The starting design is a 112-residue nanobody that sits mainly against loops of its target, a DUF1857-domain-containing protein from Agaricales. All structures and binding effects described here are computed predictions, and none is an experimental finding.

Target sequence: MSKLSFASSRLVNPPGIEPVITEAQLWAGLQRKVRFPTEFVPAITSCEVISDTGTKVRPSFPSRTTHTLTTHRGQVVRSVSILGGAAAREEVELHEYTIAYFDMPETGNRITNLVSYDEEDRLLLTFSFAGGIPGYDTAASGAARPSAKELNTRIGPAVEHTIQTIRKMLVDGKLA

Starting nanobody: EVQLVESGGGLVQAGGSLRLSCVASGITDSNSVLAWYRQPPGNERDWVATIYLDMTQYADSVKGRFTVSRDNAKNTLYLQMNSLEPEDTATYYCWDKNDKIWGQGTLVTVSS

Numbering is sequential along each chain and follows no antibody scheme. CDR2 gathers around target Leu83, which meets binder Thr50, Tyr52 and Gln57, while binder Met55 lies against target Ile82 and Gly135. On another target loop, Pro42 and Ala43 receive binder Val33 from CDR1, and Tyr52 reaches Ala43 too. From CDR3, Lys97 and Asn98 rest on Pro42, the lysine also hydrogen-bonding to its backbone. Binder Asn31 touches target Pro157 and Ala158.

Each step makes substitutions in the binder and is compared with the reference, the best design so far. Initially that is the starting design.

In step 1, the N31G/N98D variant shows poorer predicted binding. Glycine removes the side chain that meets target Pro157 and Ala158, and aspartate puts a charge beside the nonpolar ring of target Pro42. Either could be costly, but the variant has no reliable pose to examine.

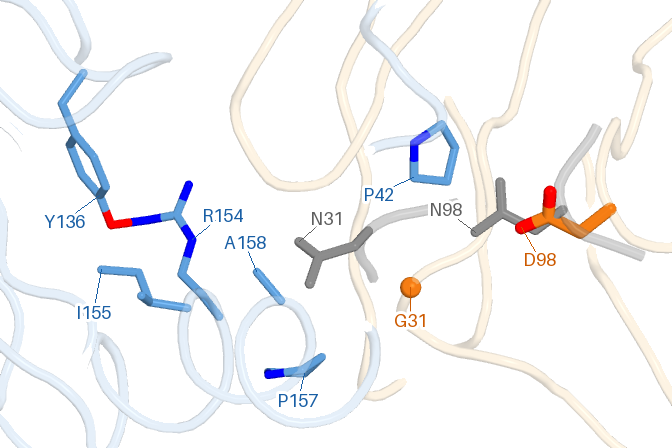
N31G/N98D is shown near target Pro42, Pro157 and Ala158, with old side chains gray, new ones orange and target residues blue. Only one of the repeated predictions is pictured each time, with dashes for its possible hydrogen bonds; the text goes by what most predictions agree on, which may be fewer bonds.

Under Y52V/D54S, step 2, modelled affinity for the target goes down. Valine probably cannot span target Ala43 and Leu83 as the tyrosine ring does, and serine removes a negative charge lying loosely near target Arg154. The variant's placement is uncertain, and the starting design remains the reference.

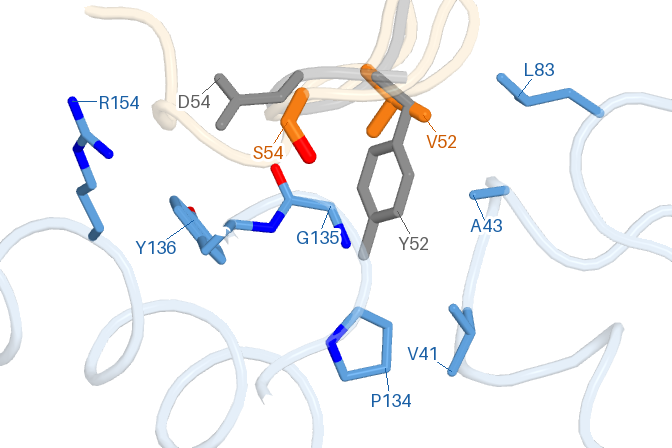
Y52V/D54S is laid onto the earlier pose, near target Ala43, Leu83, Tyr136 and Arg154.

Step 3, T50G/Q57K, is likely a large improvement. Binder Thr50 presses on target Leu83, whereas glycine hardly reaches it, and Lys57 keeps the glutamine's contact with that leucine. The nanobody shifts: its framework Trp47 now hydrogen-bonds to the Leu83 backbone and lies against target Gly84, and its Val33 moves from target Pro42 to Thr45. Binder Met55 leaves target Ile82, and binder Asn98 leaves Pro42.

A plausible reading is that removing a side chain makes room for the target loop to settle against Trp47, although the two substitutions are not tested separately. Both are carried forward in the new reference.

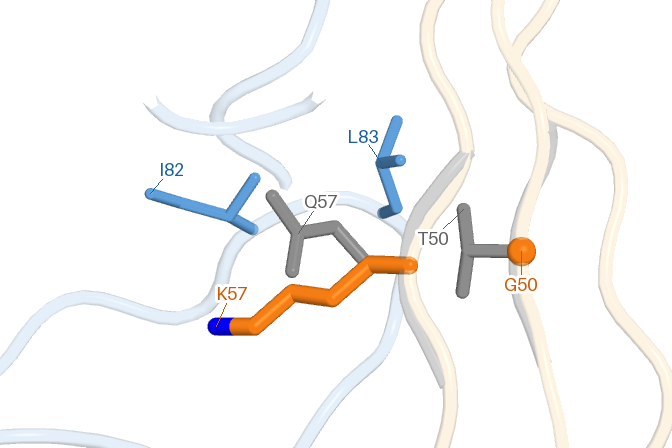
T50G/Q57K is shown beside target Ile82 and Leu83, with the old binder laid onto the new pose.

If D54I/M55D is introduced, as in step 4, the predicted verdict is severe impairment. In the reference, binder Asp54 hydrogen-bonds to target Tyr136, and Met55 nestles among target Ala43, Leu83, Gly135 and Tyr136. The substitutions reverse this polar and nonpolar pattern. Isoleucine has no side-chain group for hydrogen bonding, and aspartate is costly to bury, which may explain why no dependable pose emerges.

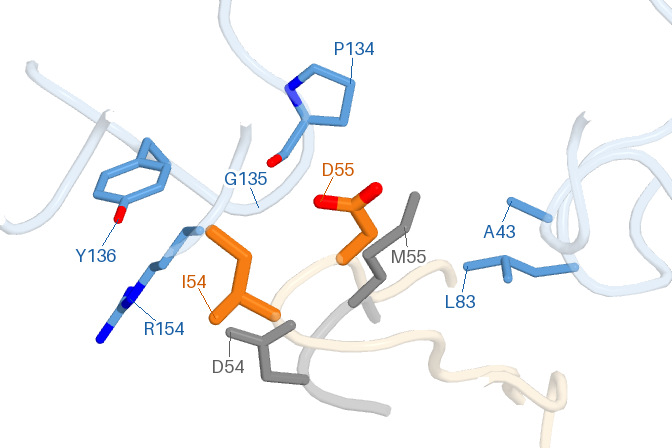
D54I/M55D is shown among target Ala43, Leu83, Gly135, Tyr136 and Arg154.

The V33H/M55L variant of step 5 shows far poorer computed binding. Binder Val33 fits against target Thr45 and Leu83, where histidine would be bulkier and more polar. Leucine keeps position 55 hydrophobic, but its branched shape may not fit where flexible methionine does. With no trustworthy pose, the blame cannot be divided.

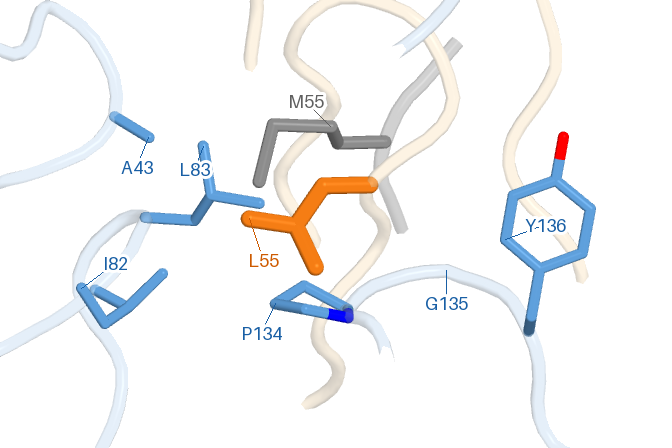
M55L is shown with target Ala43, Leu83 and Pro134 to Tyr136.

Under Y52E/K97Y in step 6, predicted affinity goes down. Binder Tyr52 covers target Pro42 and Ala43, which glutamate only grazes. Tyr97 keeps the lysine's contact with target Thr45 and adds Gly84, but gives up hydrogen bonds to the backbone of target Pro42 and Ile44. Smaller contacts come and go elsewhere. Trading a ring for a charge over a nonpolar patch is a reasonable suspect, though position 97 may contribute.

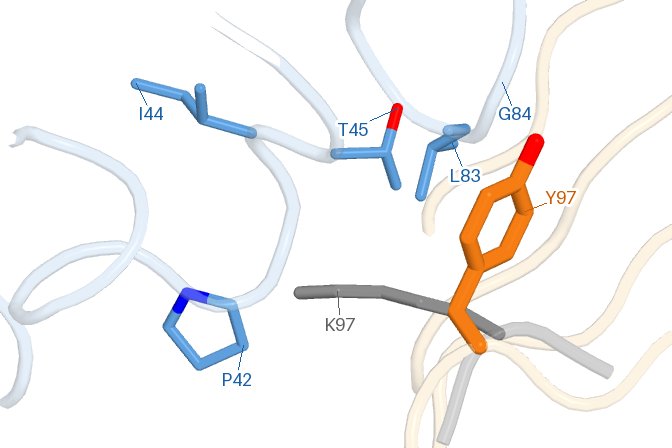
K97Y is shown near target Pro42, Ile44, Thr45 and Gly84.

Step 7, G50S/I51P, is likely a major setback. Binder Gly50 and Ile51 only brush target Leu83, so little direct contact is at stake, yet the variant cannot be placed with confidence. Serine may crowd the leucine, and proline, which lacks a backbone NH, may distort the strand leading into CDR2.

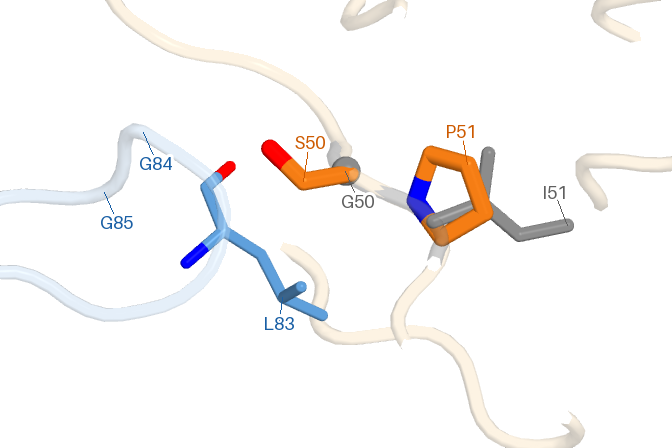
G50S/I51P is laid onto the earlier pose beside target Leu83, Gly84 and Gly85.

If G50S/Y52F is introduced in step 8, binding is expected to be badly impaired. Phenylalanine retains the ring that covers target Pro42 and Ala43 and loses only a hydroxyl, while serine adds a small side chain near target Leu83. Even so, no convincing pose results. The recurrence of Ser50 points toward crowding, without excluding a role for the tyrosine hydroxyl.

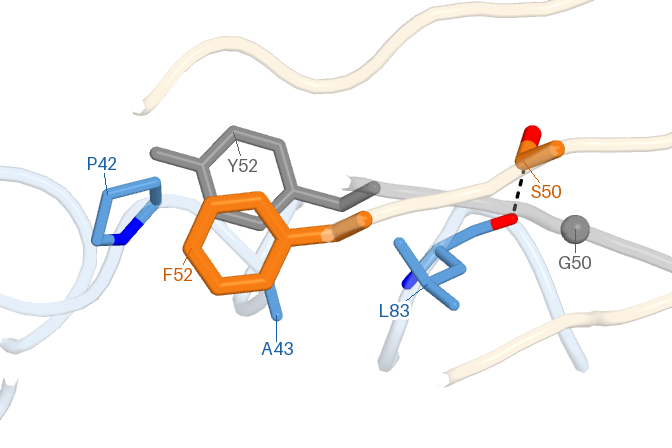
G50S/Y52F is shown with target Pro42, Ala43 and Leu83.

In step 9, the G50M/I51T variant shows much poorer predicted binding. Met50 makes real contact with target Leu83, while Thr51, like the isoleucine, stays marginal. The nanobody moves, bringing its Asp29 and Ser30 onto target Pro157 and Arg154. In exchange, binder Trp47 loses its hydrogen bond to Leu83 and its contact with target Gly84, and binder Val33 leaves target Thr45. These are the very contacts gained in step 3, which suggests that bulk at position 50 displaces the favored pose.

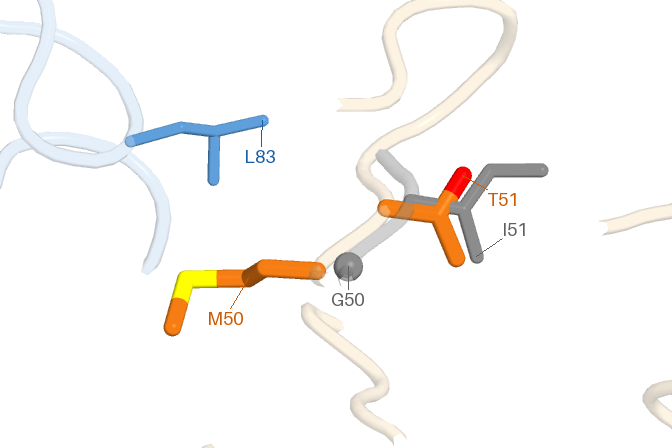
G50M/I51T is shown beside target Leu83, with the old binder laid onto the new pose.

Under V33L/W95N, step 10, computed affinity falls. Leu33 keeps the valine's contacts and adds target Ala43, but Asn95 does not replace the tryptophan against target Thr45. Binder Lys97 also loses its contact with Thr45 and its hydrogen bond to target Pro42. Thinner coverage of Thr45 appears to outweigh anything the leucine adds.

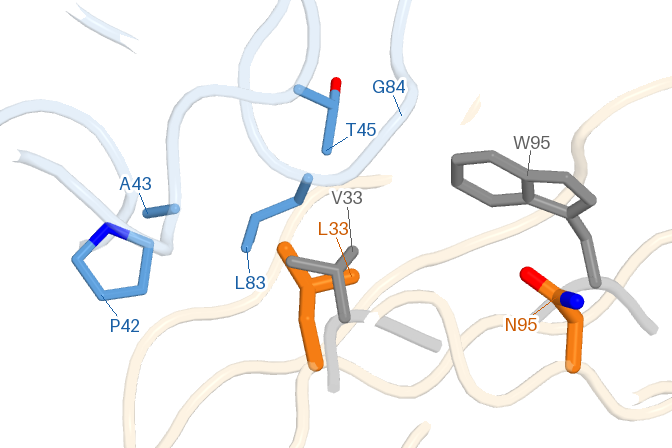
V33L/W95N is shown near target Pro42, Ala43, Thr45 and Leu83.

Step 11, D54G/K97G, is likely a serious setback. Binder Asp54 no longer bonds to target Tyr136, and the hold of binder Lys97 on target Pro42, Ile44 and Thr45 disappears. Neither glycine keeps a lasting contact, and both may loosen their loops. Here, removing side chains brings no compensating contacts elsewhere.

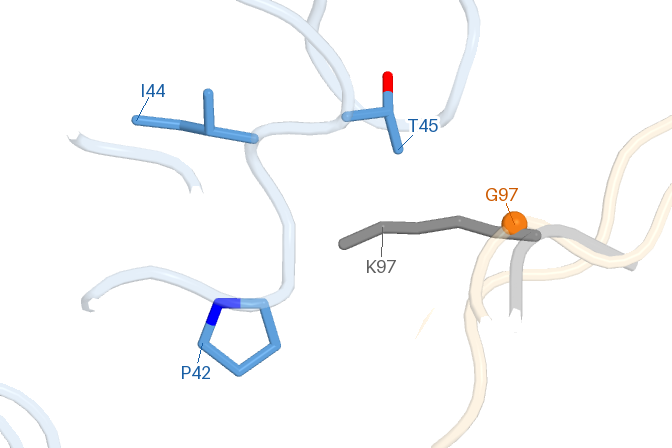
K97G is shown beside target Pro42, Ile44 and Thr45.

If T56I/N98W is introduced in step 12, the modelled verdict is impairment. Trp98 reaches target Pro42, which the asparagine no longer does. However, the backbone hydrogen bond between binder Thr56 and target Gly135 is lost, and Ile56 merely skims target Leu83. Isoleucine has the same backbone groups as threonine, so the loss probably reflects a small change in how the loop lies.

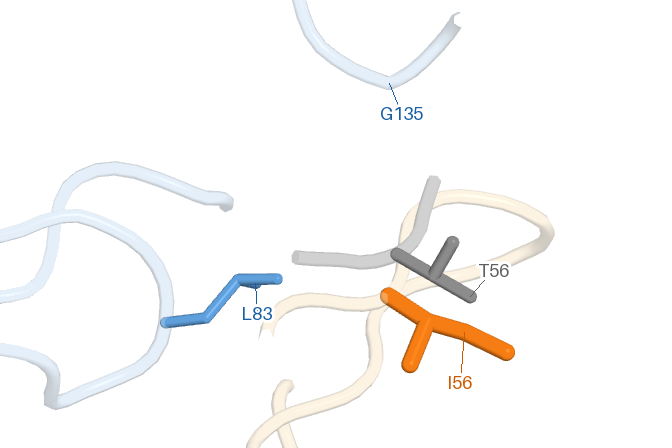
T56I is shown with target Leu83 and Gly135.

The S30D/K97F variant of step 13 shows better predicted binding. Position 30 has no persistent target contact before or after. Phe97 gives up the lysine's hydrogen bonds to the target backbone but lies against target Thr45 and Gly84. Binder Met55 trades target Ala43 for Pro134, binder Lys57 gains target Ile82, and binder Trp95 leaves Thr45.

A ring may cover this surface without the cost of stripping water from a charged amine, though an indirect effect of Asp30 remains possible. The similar contacts of Tyr97 in step 6 add to the suspicion that Glu52 is the liability there. S30D/K97F joins T50G/Q57K in the reference.

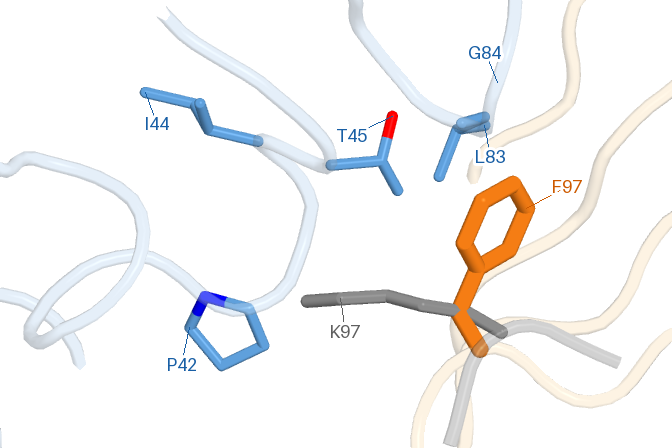
K97F is shown near target Pro42, Ile44, Thr45 and Gly84.

Under G50W/K57Y in step 14, expected affinity drops sharply. Tryptophan puts the largest side chain into the space beside target Leu83, and tyrosine replaces the flexible lysine lying along target Ile82 and Leu83. The variant finds no well-defined pose, consistent with overcrowding around that loop.

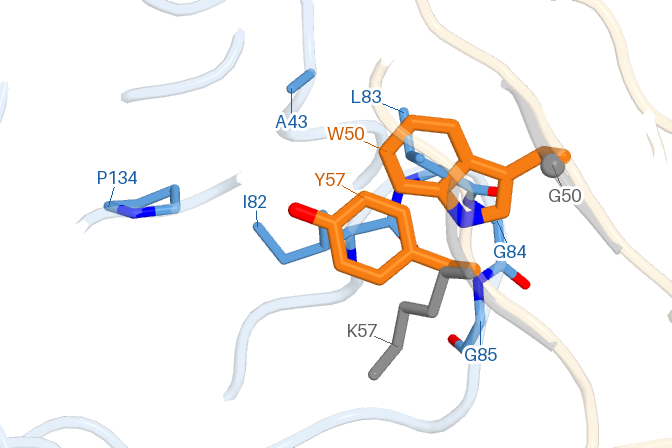
G50W/K57Y is laid onto the earlier pose around target Ile82, Leu83 and Gly84.

Step 15, S32P/D99N, is likely a wash. Neither position engages the target in either form. Binder Val33 exchanges target Leu83 for Pro42, while binder Phe97 picks up Leu83, and these adjustments seem to balance. The reference is kept.

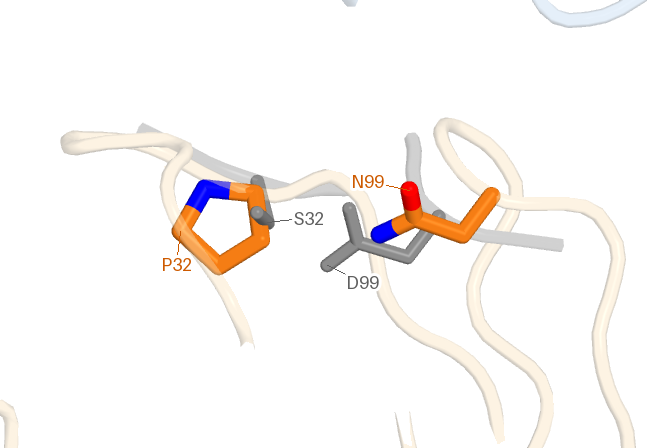
S32P/D99N is shown with no target residue close enough to draw.

If L53I/N98G is introduced in step 16, the prediction is essentially no change. Both positions lack stable target contacts before and after, and the substitutions are not retained. Binder Leu53 lies between the contacting residues Tyr52 and Asp54, a reminder that neighbors in a loop can have very different roles.

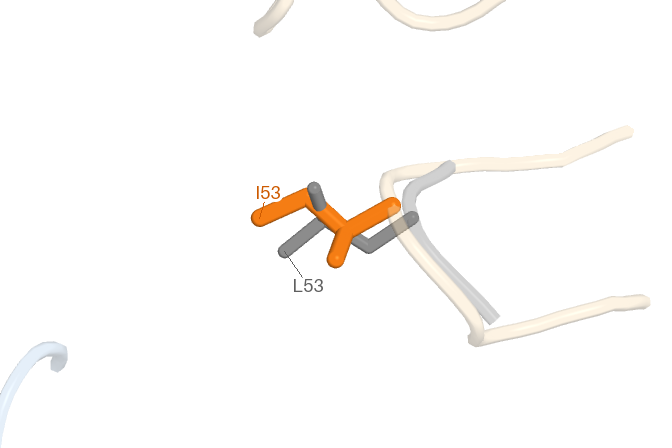
L53I is shown with no target residue within drawing range.

In step 17, the N98G/D99N variant shows about the same predicted binding. Neither the old nor the new residues hold on to the target, which probably explains why this part of CDR3 tolerates losing a side chain and a charge. The reference stays as it is.

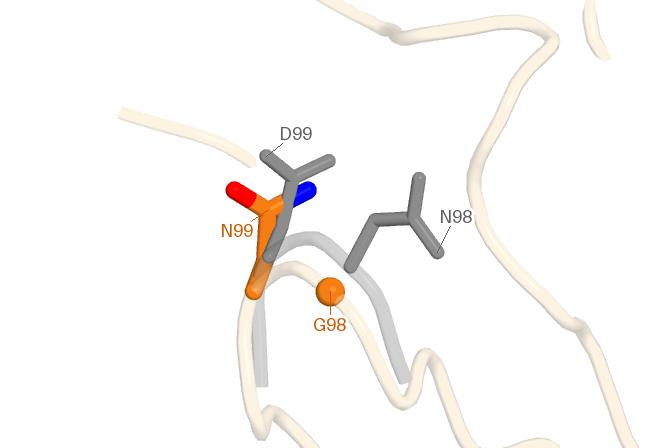
N98G/D99N is shown without target residues, as none lies near enough.

Under G50T/T56I, step 18, modelled affinity goes down steeply. In this reference, binder Gly50 and Thr56 make only glancing contact with target Leu83, yet the variant has no reliable pose. Ile56 is compatible with a pose in step 12, so suspicion falls mainly on Thr50. Threonine fits the starting arrangement but plausibly obstructs the shifted one.

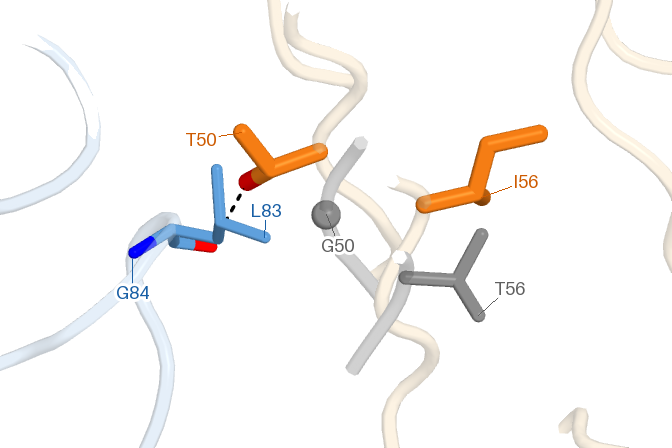
G50T/T56I is shown beside target Leu83 and Gly84.

The best design overall is the reference from step 13, S30D/T50G/Q57K/K97F. It is predicted to bind far better than the start, and its interface is modelled with confidence.

Final nanobody: EVQLVESGGGLVQAGGSLRLSCVASGITDDNSVLAWYRQPPGNERDWVAGIYLDMTKYADSVKGRFTVSRDNAKNTLYLQMNSLEPEDTATYYCWDFNDKIWGQGTLVTVSS

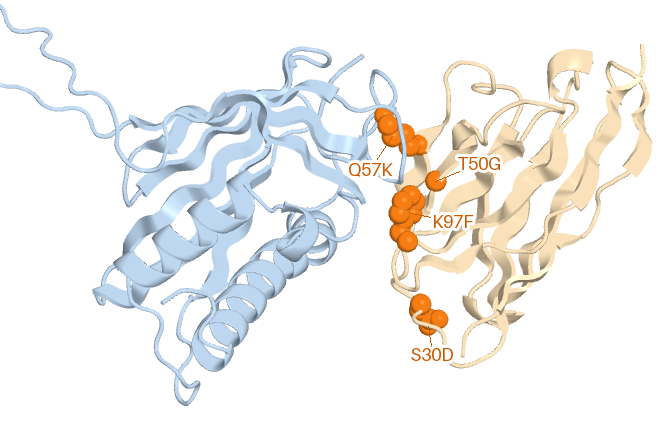
The whole final complex is shown with the target pale blue, the binder pale orange and the side chains that differ from the start as orange spheres.

The predictions favor a binder that leaves room for target Leu83 and surrounds it with nonpolar surface. Glycine at binder position 50 appears to supply the room, letting framework Trp47 hydrogen-bond to the Leu83 backbone and lie along target Leu83, Gly84 and Gly85. Around that leucine sit the binder's compact Val33, which also meets target Thr45, its flexible Met55, which reaches target Pro134, and its long Lys57, which reaches target Ile82.

They also favor aromatic rings on the neighboring surfaces, with binder Tyr52 over target Pro42 and Ala43 and binder Phe97 over target Thr45 and Gly84. An acidic residue suits binder position 54, where aspartate forms a salt bridge with target Arg154 in the final model. Binder positions 32, 53, 98 and 99 look more permissive.

The main thing to avoid is a side chain at binder position 50, since every variant that restores one is predicted to bind far worse. Negative charge at 52 or 55 and the loss of Asp54 also look unfavorable. Because all substitutions come in pairs, these preferences are inferences, with the strongest support for keeping the space beside target Leu83 open.